Engineer: The target is Fork head transcription factor 1 from Spirotrichea, possibly just one domain of it: MVDKKNSTLDRGEEAYAKLVSENFRVFYMTELEVEIGREKKDNDPKYFCLAETGTLSKQHAKIFWDKDQNDFFIKNLSKNKIHVDFQELTNEKPPMRLKNMCPILMAKIKLYFLLPQDK

The starting design is a 92-residue minibinder: NDDDDDEEKEIKEFIKDNIKLLKKLLKYVKEIDKNPAEVLRRALAEAREENTLQALLLFFTVFEVIPGHSRRAFIRALRRRIRELERMLAAQ

This is the structural model for those sequences.
Amino acid sequence: MVDKKNSTLDRGEEAYAKLVSENFRVFYMTELEVEIGREKKDNDPKYFCLAETGTLSKQHAKIFWDKDQNDFFIKNLSKNKIHVDFQELTNEKPPMRLKNMCPILMAKIKLYFLLPQDK
Amino acid sequence: NDDDDDEEKEIKEFIKDNIKLLKKLLKYVKEIDKNPAEVLRRALAEAREENTLQALLLFFTVFEVIPGHSRRAFIRALRRRIRELERMLAAQ
Repeated sequence: MVDKKNSTLDRGEEAYAKLVSENFRVFYMTELEVEIGREKKDNDPKYFCLAETGTLSKQHAKIFWDKDQNDFFIKNLSKNKIHVDFQELTNEKPPMRLKNMCPILMAKIKLYFLLPQDK
Repeated sequence: NDDDDDEEKEIKEFIKDNIKLLKKLLKYVKEIDKNPAEVLRRALAEAREENTLQALLLFFTVFEVIPGHSRRAFIRALRRRIRELERMLAAQ
């Protein structure tokens, strides 16, 4: 039996979820809460720099695990609307549930939220 | 209204892209049982050559589905989702 251990190469394989964007960034969520924005940070597992563009806020959106509902959700933290599953989400609305392969559009950047497949 | 039209066009194109992706994924998932190595090879080649979000997503999804026993449920979910997206597009 082989125990899985944390390493830079294994971190992505043991992620809770993935974010895949049209600018070809793949972010492996190894934490249950991640902010998305334009800020370049050194290996911060709680922050995904989607792009270094002014159309993104430094804190544009947050993805988090909701223990009560047993699912990931996304909240808009920016002044601009985003689209989650092709529905508008403003910062005044409550977080929206994220399903596997959920399409997300923010700051004109397309991305998908991926959950591991159940076996 | 012009700004709203641009956003509306962008959303319509993203929906169309998603439909294309899901239809291609459905095709690959149906072929997995016949030749899983060939399906994976083709998905990987597409990811390397097309440099697109769809190709990358296709590769990750195919890689996850090959070992599982839930392909029939996954196919049903894909078909349901394609119909939903087509309805969204028609309502535009």

How does it sit?

Analyst: Every structure and binding effect here comes from computation rather than measurement. The binder lays its first and third helices across the target's strands. In the first, Phe14 nestles among the target's Phe86, Pro103, Ile104, Leu105, Lys110 and Tyr112. In the third, Leu53, Leu56, Leu57 and Phe60 together cover the target's Val20, Val26, Tyr112 and Leu114. Salt bridges join the binder's Glu7, Asp17, Glu64 and Arg81 to the target's Lys81, Lys110, Lys18 and Asp85, respectively. This is our baseline until a mutant improves on it.

Engineer: In the model, does methionine in place of the binder's Phe14 tighten or loosen the complex?

Analyst: It loosens the modelled complex greatly. Of the ring's partners on the target, methionine keeps only Phe86 and Leu105. The binder shifts, and its Glu10 and Ile11 lose the target's Leu105. A flexible chain probably cannot fill this site as a broad ring does. Phe14 stays.

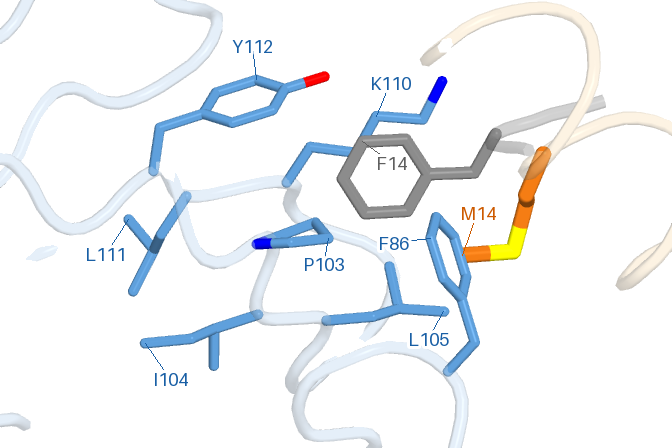
Methionine in place of Phe14 near the target's Phe86, Leu105 and Tyr112, with the old side chain gray, the new one orange and target residues blue. These views use one predicted model apiece and draw its polar contacts as dashes; the text counts only contacts that most of the models share.

Engineer: Is aspartate in place of Glu64 tolerated without loss of predicted affinity?

Analyst: Yes, predicted affinity is about the same. The shorter acid still touches the target's Gln117 but gives up the salt bridge to its Lys18, which suggests that bridge contributes little here. With no gain, Glu64 stays.

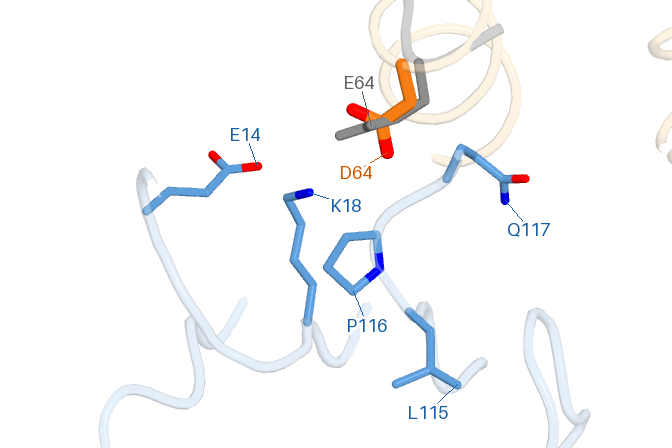
Aspartate in place of Glu64, with the target's Lys18 and Gln117.

Engineer: I'm deciding whether to order the mutant with alanine in place of Phe74. Should it bind better or worse than the baseline?

Analyst: Worse; predicted binding drops. This ring in the fourth helix only grazes the target's Met101 and Gln117. Alanine makes no lasting contact, and the binder settles differently. Such light contacts hardly explain the drop, so the ring may also brace the binder's own fold. It stays.

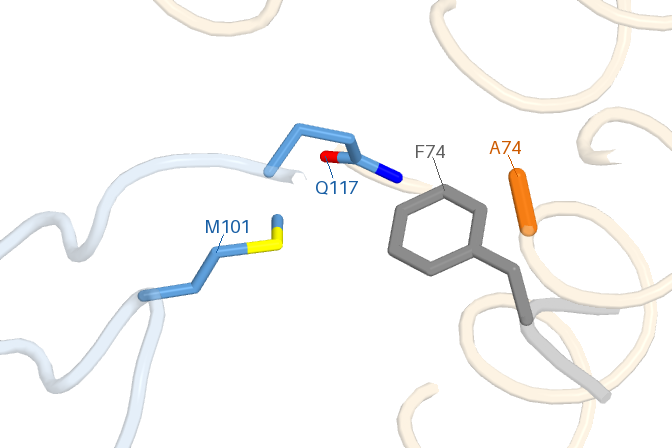
Alanine in place of Phe74, with the target's Met101 and Gln117.

Engineer: Do glutamine in place of Leu57, glutamine in place of Arg81 and leucine in place of Met88 together impair binding?

Analyst: Yes, predicted binding is severely impaired, and the model cannot place the binder reliably. In the baseline, Leu57 rests against the target's Tyr112 and Leu114, Arg81 pairs with its Asp85, and Met88 touches its Phe86. A polar amide on a greasy patch could be costly, as could the lost charge, but the effects can't be separated. None is kept.

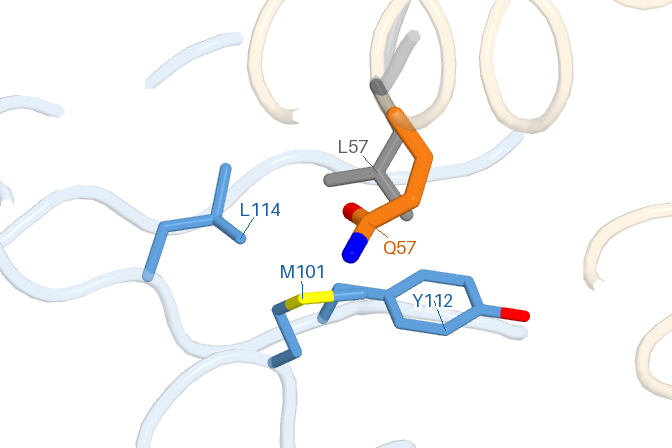
Glutamine in place of Leu57, with the target's Met101, Tyr112 and Leu114.

Engineer: Assess whether phenylalanine in place of Leu57 damages binding.

Analyst: It doesn't; predicted binding improves. The ring keeps the target's Tyr112 and Leu114 and adds its Met101. Nearby, the binder's Leu56, Phe60 and Thr61 gain the target's Val26, Leu114 and Met101, respectively. The whole helix seems to seat better on this hydrophobic patch. This mutant becomes the baseline.

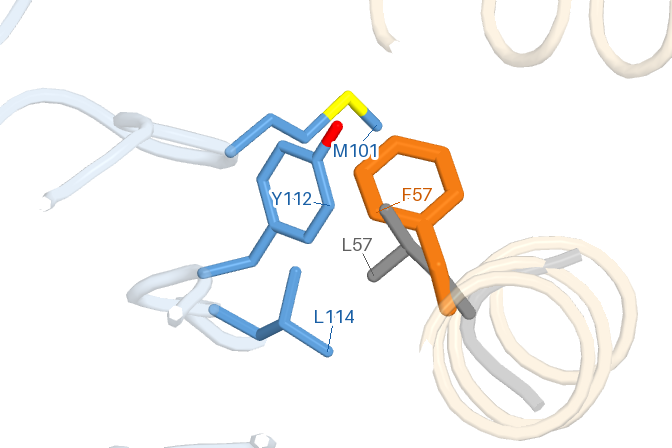
Phenylalanine in place of Leu57, with the target's Met101, Tyr112 and Leu114.

Engineer: Do alanine in place of Thr52, tyrosine in place of Phe57 and aspartate in place of Glu64 tighten or loosen the modelled complex?

Analyst: They loosen it, so the baseline stands. None of the new side chains holds a lasting contact. Thr52 only brushes the target's Phe24, but Phe57's hydrophobic contacts go, as do Glu64's links to the target's Lys18 and Gln117. Tyrosine's hydroxyl may suit the patch poorly, though this mutant doesn't isolate it.

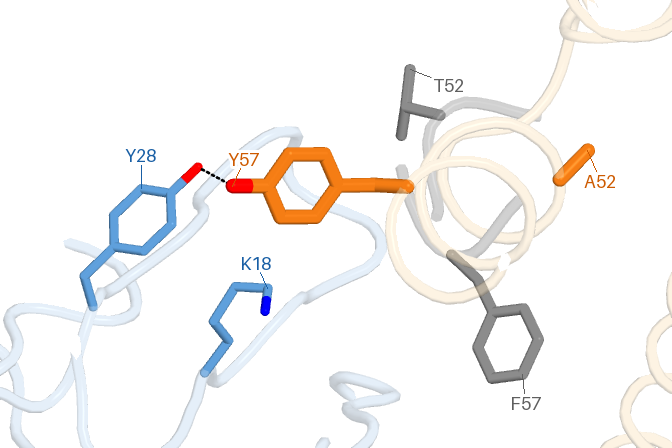
Tyrosine in place of Phe57 and alanine in place of Thr52, with the target's Lys18 and Tyr28 and the old binder overlaid on the new pose.

Engineer: Is leucine in place of the binder's Asn18 tolerated?

Analyst: Yes, with predicted affinity essentially unchanged. Like asparagine, leucine lies against the target's Phe86 and Tyr112, and it also reaches Pro103 there. The extra hydrophobic contact brings no clear benefit, so Asn18 stays.

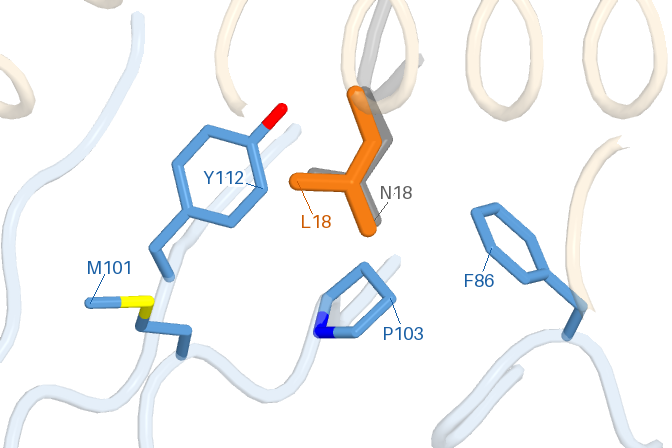
Leucine in place of Asn18, with the target's Phe86, Pro103 and Tyr112.

Engineer: Suppose I order valine in place of Ala55, alanine in place of Leu56 and aspartate in place of Glu64. Better or worse?

Analyst: Worse; expected binding falls. Position 55 stays clear of the target either way. Leu56 spans the target's Val20, Phe24 and Val26, whereas alanine reaches only Val20. Asp64 loses the bridge to the target's Lys18 and the hydrogen bond to its Gln117 backbone. Since aspartate alone is neutral in the starting design, the trimmed leucine is a plausible but unproven cause. None is kept.

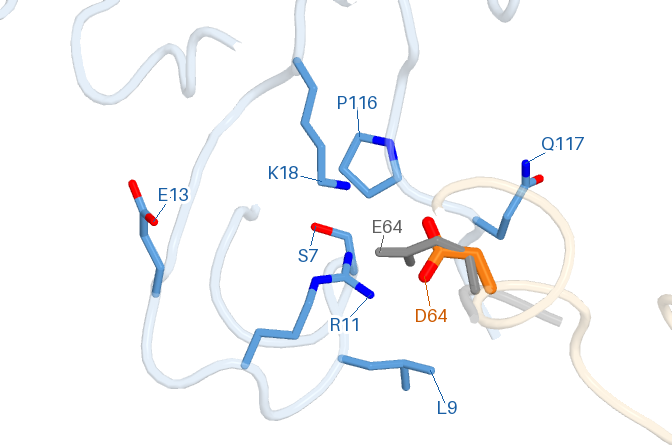
Aspartate in place of Glu64, with the target's Lys18, Pro116 and Gln117.

Engineer: Does tryptophan in place of Thr61 impair binding?

Analyst: Yes, heavily, according to the prediction. Threonine touches the target's Met101, while tryptophan meets its Leu114 instead. The binder's Phe60 loses the target's Lys18 and Leu114, and Glu64 no longer nestles against its Gln117. The bulky indole probably crowds its neighbours out of position. Thr61 stays.

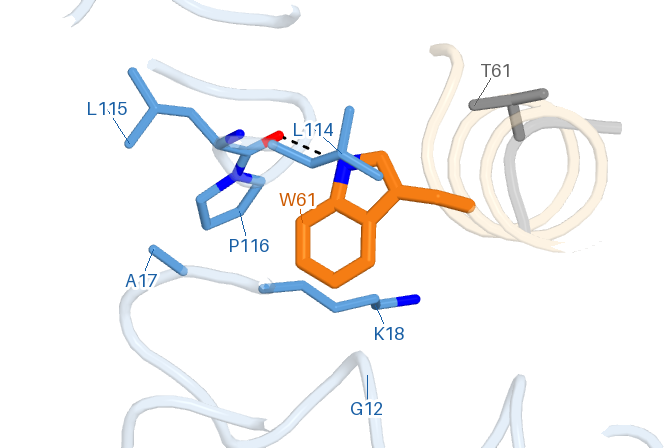
Tryptophan in place of Thr61, with the target's Lys18 and Leu114 and the old binder overlaid on the new pose.

Engineer: Assess whether tyrosine in place of Phe74 damages binding.

Analyst: It doesn't; computed binding is stable. Phenylalanine here touches the target's Met101 and Gln117, and tyrosine keeps only Met101. Given the alanine result, the ring's bulk seems to matter more than the Gln117 contact. The baseline is unchanged.

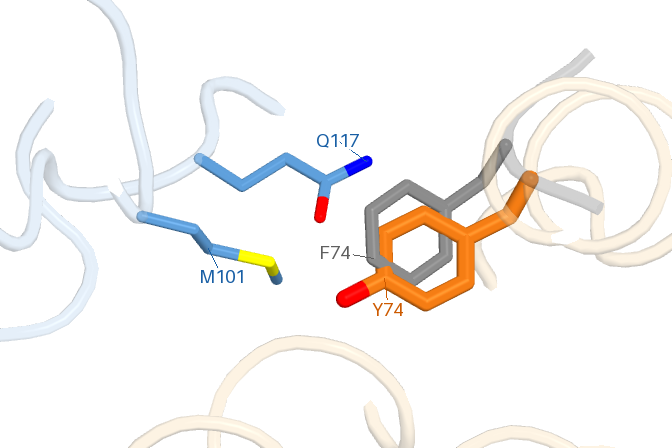
Tyrosine in place of Phe74, with the target's Met101 and Gln117.

Engineer: Do tryptophan in place of Ile15, tryptophan in place of Ala55 and lysine in place of Phe57 tighten or loosen the complex?

Analyst: They loosen the modelled complex drastically, leaving no dependable arrangement to inspect. In the baseline, Ile15 touches the target's Phe86, Ala55 has no steady partner, and Phe57 covers the patch around the target's Leu114. Burying a charge there could hurt, but so could either tryptophan's bulk. All are dropped.

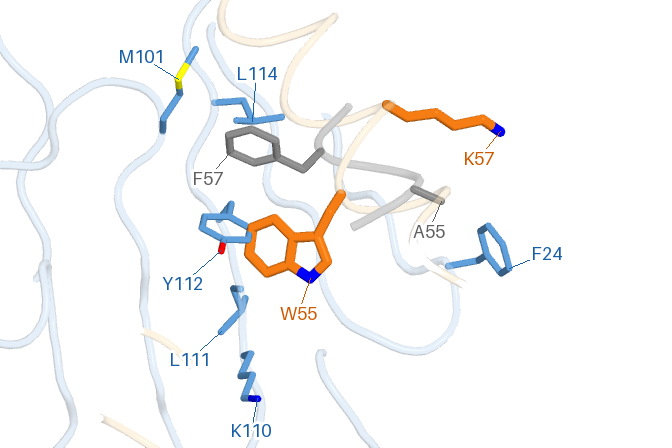
Lysine in place of Phe57 and tryptophan in place of Ala55, overlaid on the earlier design's pose, with the target's Phe24, Tyr112 and Leu114.

Engineer: Are aspartate in place of Glu7, asparagine in place of Thr52 and methionine in place of Phe57 tolerated together?

Analyst: Yes, predicted affinity holds about level. Asp7 keeps the salt bridge to the target's Lys81 but loses its His83. Asn52, in a loop, meets the target's Glu22, Asn23 and Phe24, hydrogen-bonding to the Asn23 backbone. Met57 keeps the ring's partners and adds the target's Val20. Gains and losses may cancel, and the baseline stands.

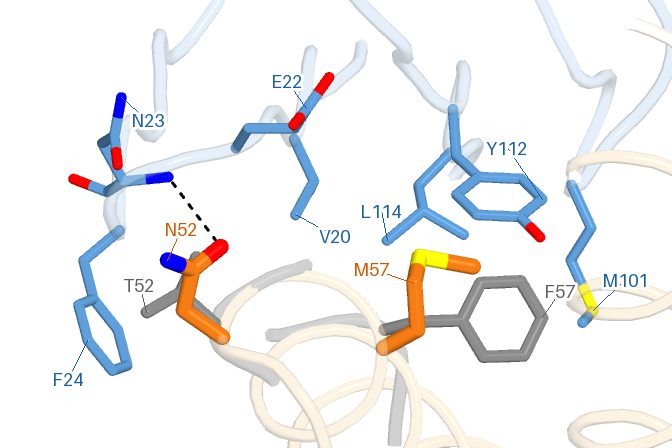
Methionine in place of Phe57 and asparagine in place of Thr52, with the target's Val20, Asn23, Phe24 and Leu114.

Engineer: If I order arginine in place of Leu44, should it bind better or worse?

Analyst: Better; predicted binding improves. Leucine, in the second helix, has no steady hold on the target. The long, positive arginine forms a salt bridge with the target's Asp10, while the binder's Ala47 gains the target's Leu9 and Arg48 hydrogen-bonds to its Asn6. This appears to recruit the target's N-terminal helix into the interface. The mutant is the new baseline.

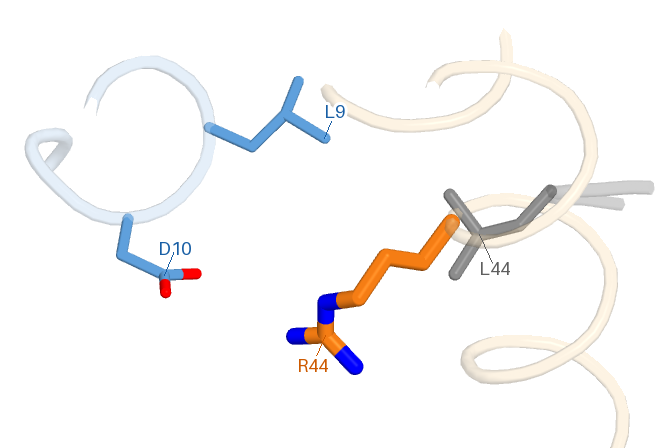
Arginine in place of Leu44, with the target's Leu9 and Asp10 and the old binder overlaid on the new pose.

Engineer: Do leucine in place of Arg48, tyrosine in place of Phe59 and glutamate in place of Ala77 impair binding?

Analyst: No, they improve predicted binding. Leu48 trades arginine's hydrogen bond to the target's Asn6 for close contact with its Lys5, Asn6 and Leu9. Tyr59 keeps touching that Leu9 and adds a hydrogen bond to its backbone. Position 77 stays off the target, and the binder's Asn51 gains a hydrogen bond to the target's Lys5. A snugger fit against that helix is the likely reason, though no substitution earns individual credit. All three join the baseline.

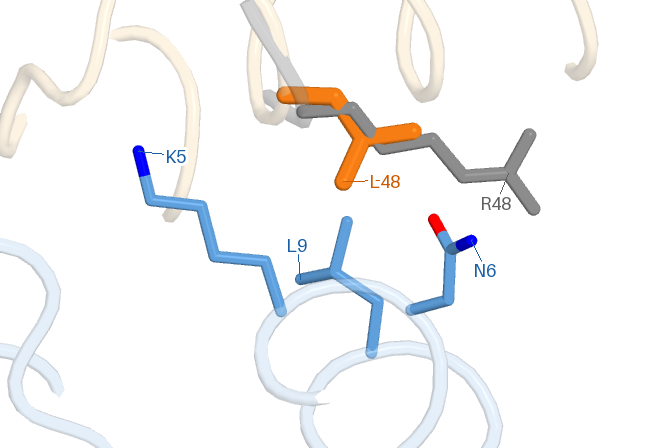
Leucine in place of Arg48, with the target's Lys5, Asn6 and Leu9.

Engineer: Assess whether tyrosine in place of Phe14 damages binding.

Analyst: It doesn't; modelled binding is stable. Tyrosine keeps the ring's contacts and adds hydrogen bonds to the backbone of the target's Ile104 and Leu111. These may merely repay the cost of taking a hydroxyl out of water. Phe14 stays.

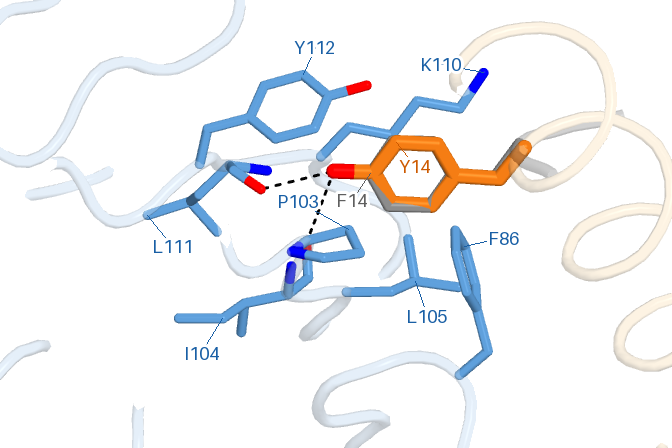
Tyrosine in place of Phe14, with the target's Phe86, Ile104, Leu111 and Tyr112.

Engineer: In the model, does alanine in place of Arg44 tighten or loosen the complex?

Analyst: It loosens it. Alanine loses both the salt bridge to the target's Asp10 and a hydrogen bond to its Asn6. The binder's Leu48 also lets go of the target's Lys5, Asn6 and Leu9, suggesting that arginine anchors this region. Arg44 stays.

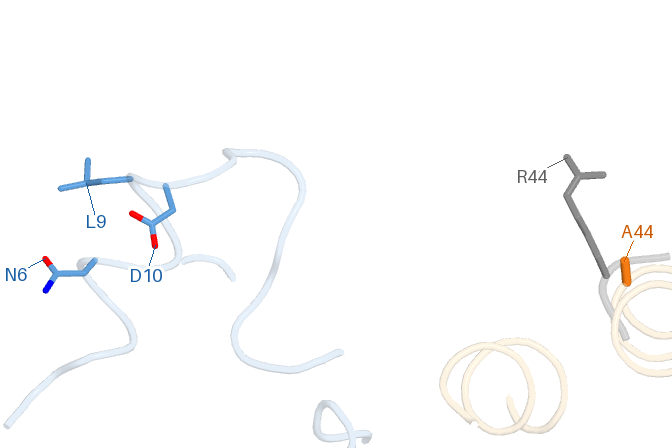
Alanine in place of Arg44, with the target's Asn6, Leu9 and Asp10.

Engineer: Is glutamate in place of Ala47 tolerated?

Analyst: No, predicted affinity falls sharply. Alanine sits lightly against the target's Leu9 and Phe24. Glutamate gains a salt bridge to the target's Arg11, but the binder's Arg44 loses the target's Asp10, and Leu48 loses its Lys5. The larger, charged side chain probably disturbs a better arrangement than it creates. Ala47 stays.

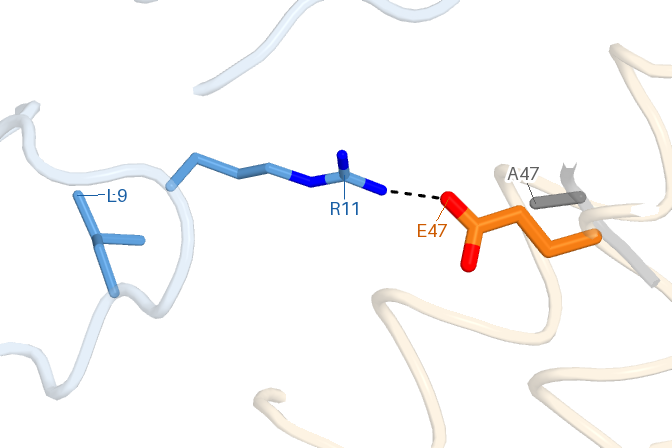
Glutamate in place of Ala47, with the target's Leu9 and Arg11.

Engineer: Would an order with valine in place of Phe57 bind better or worse?

Analyst: Neither; the prediction is about the same. Valine keeps the target's Tyr112 and Leu114 and exchanges its Met101 for Val20, while the binder's Leu22 and Leu25 take up Met101. In this baseline, a ring seems dispensable when the position stays hydrophobic and neighbours compensate. Phe57 is retained.

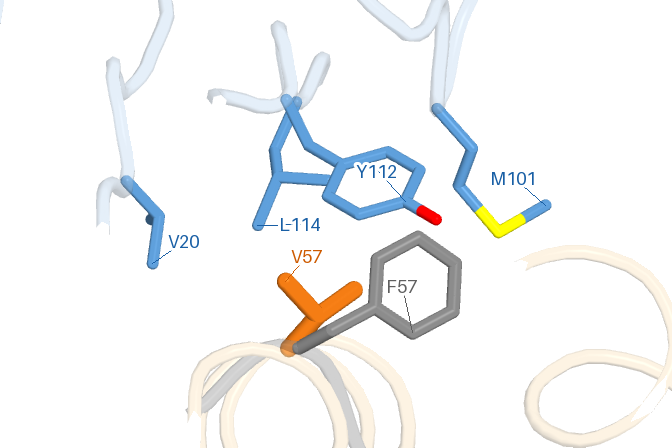
Valine in place of Phe57, with the target's Val20, Met101, Tyr112 and Leu114.

Engineer: Which design comes out best overall?

Analyst: The one carrying Arg44, Leu48, Phe57, Tyr59 and Glu77. It is predicted to bind far better than the start, with a confidently modelled interface: NDDDDDEEKEIKEFIKDNIKLLKKLLKYVKEIDKNPAEVLRRARAEALEENTLQALFLYFTVFEVIPGHSRRAFIRELRRRIRELERMLAAQ

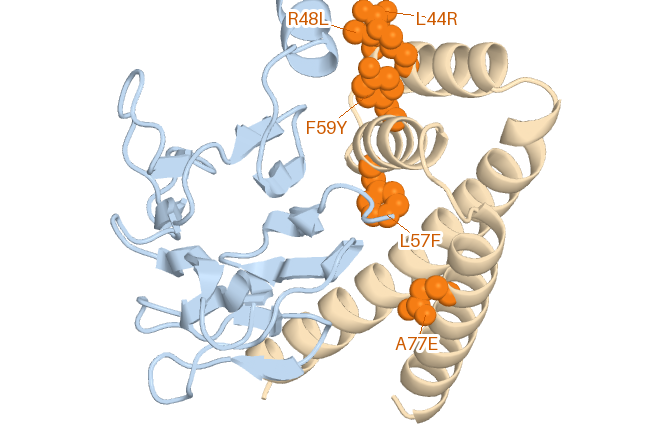
The whole final complex, with the target pale blue, the binder pale orange and side chains that differ from the start as orange spheres.

Engineer: What does this target want from a binder?

Analyst: The predictions favor an aromatic ring at binder position 14, between the target's Phe86, Leu105 and Tyr112, and a hydrophobic third helix over its Val20, Val26, Met101 and Leu114. There, position 57 does well with phenylalanine and accepts valine or, alongside other changes, methionine. Position 74 favors a ring too. Against the target's N-terminal helix, the favored set is arginine at 44 for its Asp10, with leucine at 48 and tyrosine at 59 around its Leu9.

The predictions argue against methionine at 14, alanine at 44 or 74, glutamate at 47 and tryptophan at 61. Polar side chains at 57 and a trimmed Leu56 also look unfavorable, though they appear only in combined mutants. A new hydrogen bond or salt bridge is no guarantee of better predicted binding, especially when it displaces the contacts around it.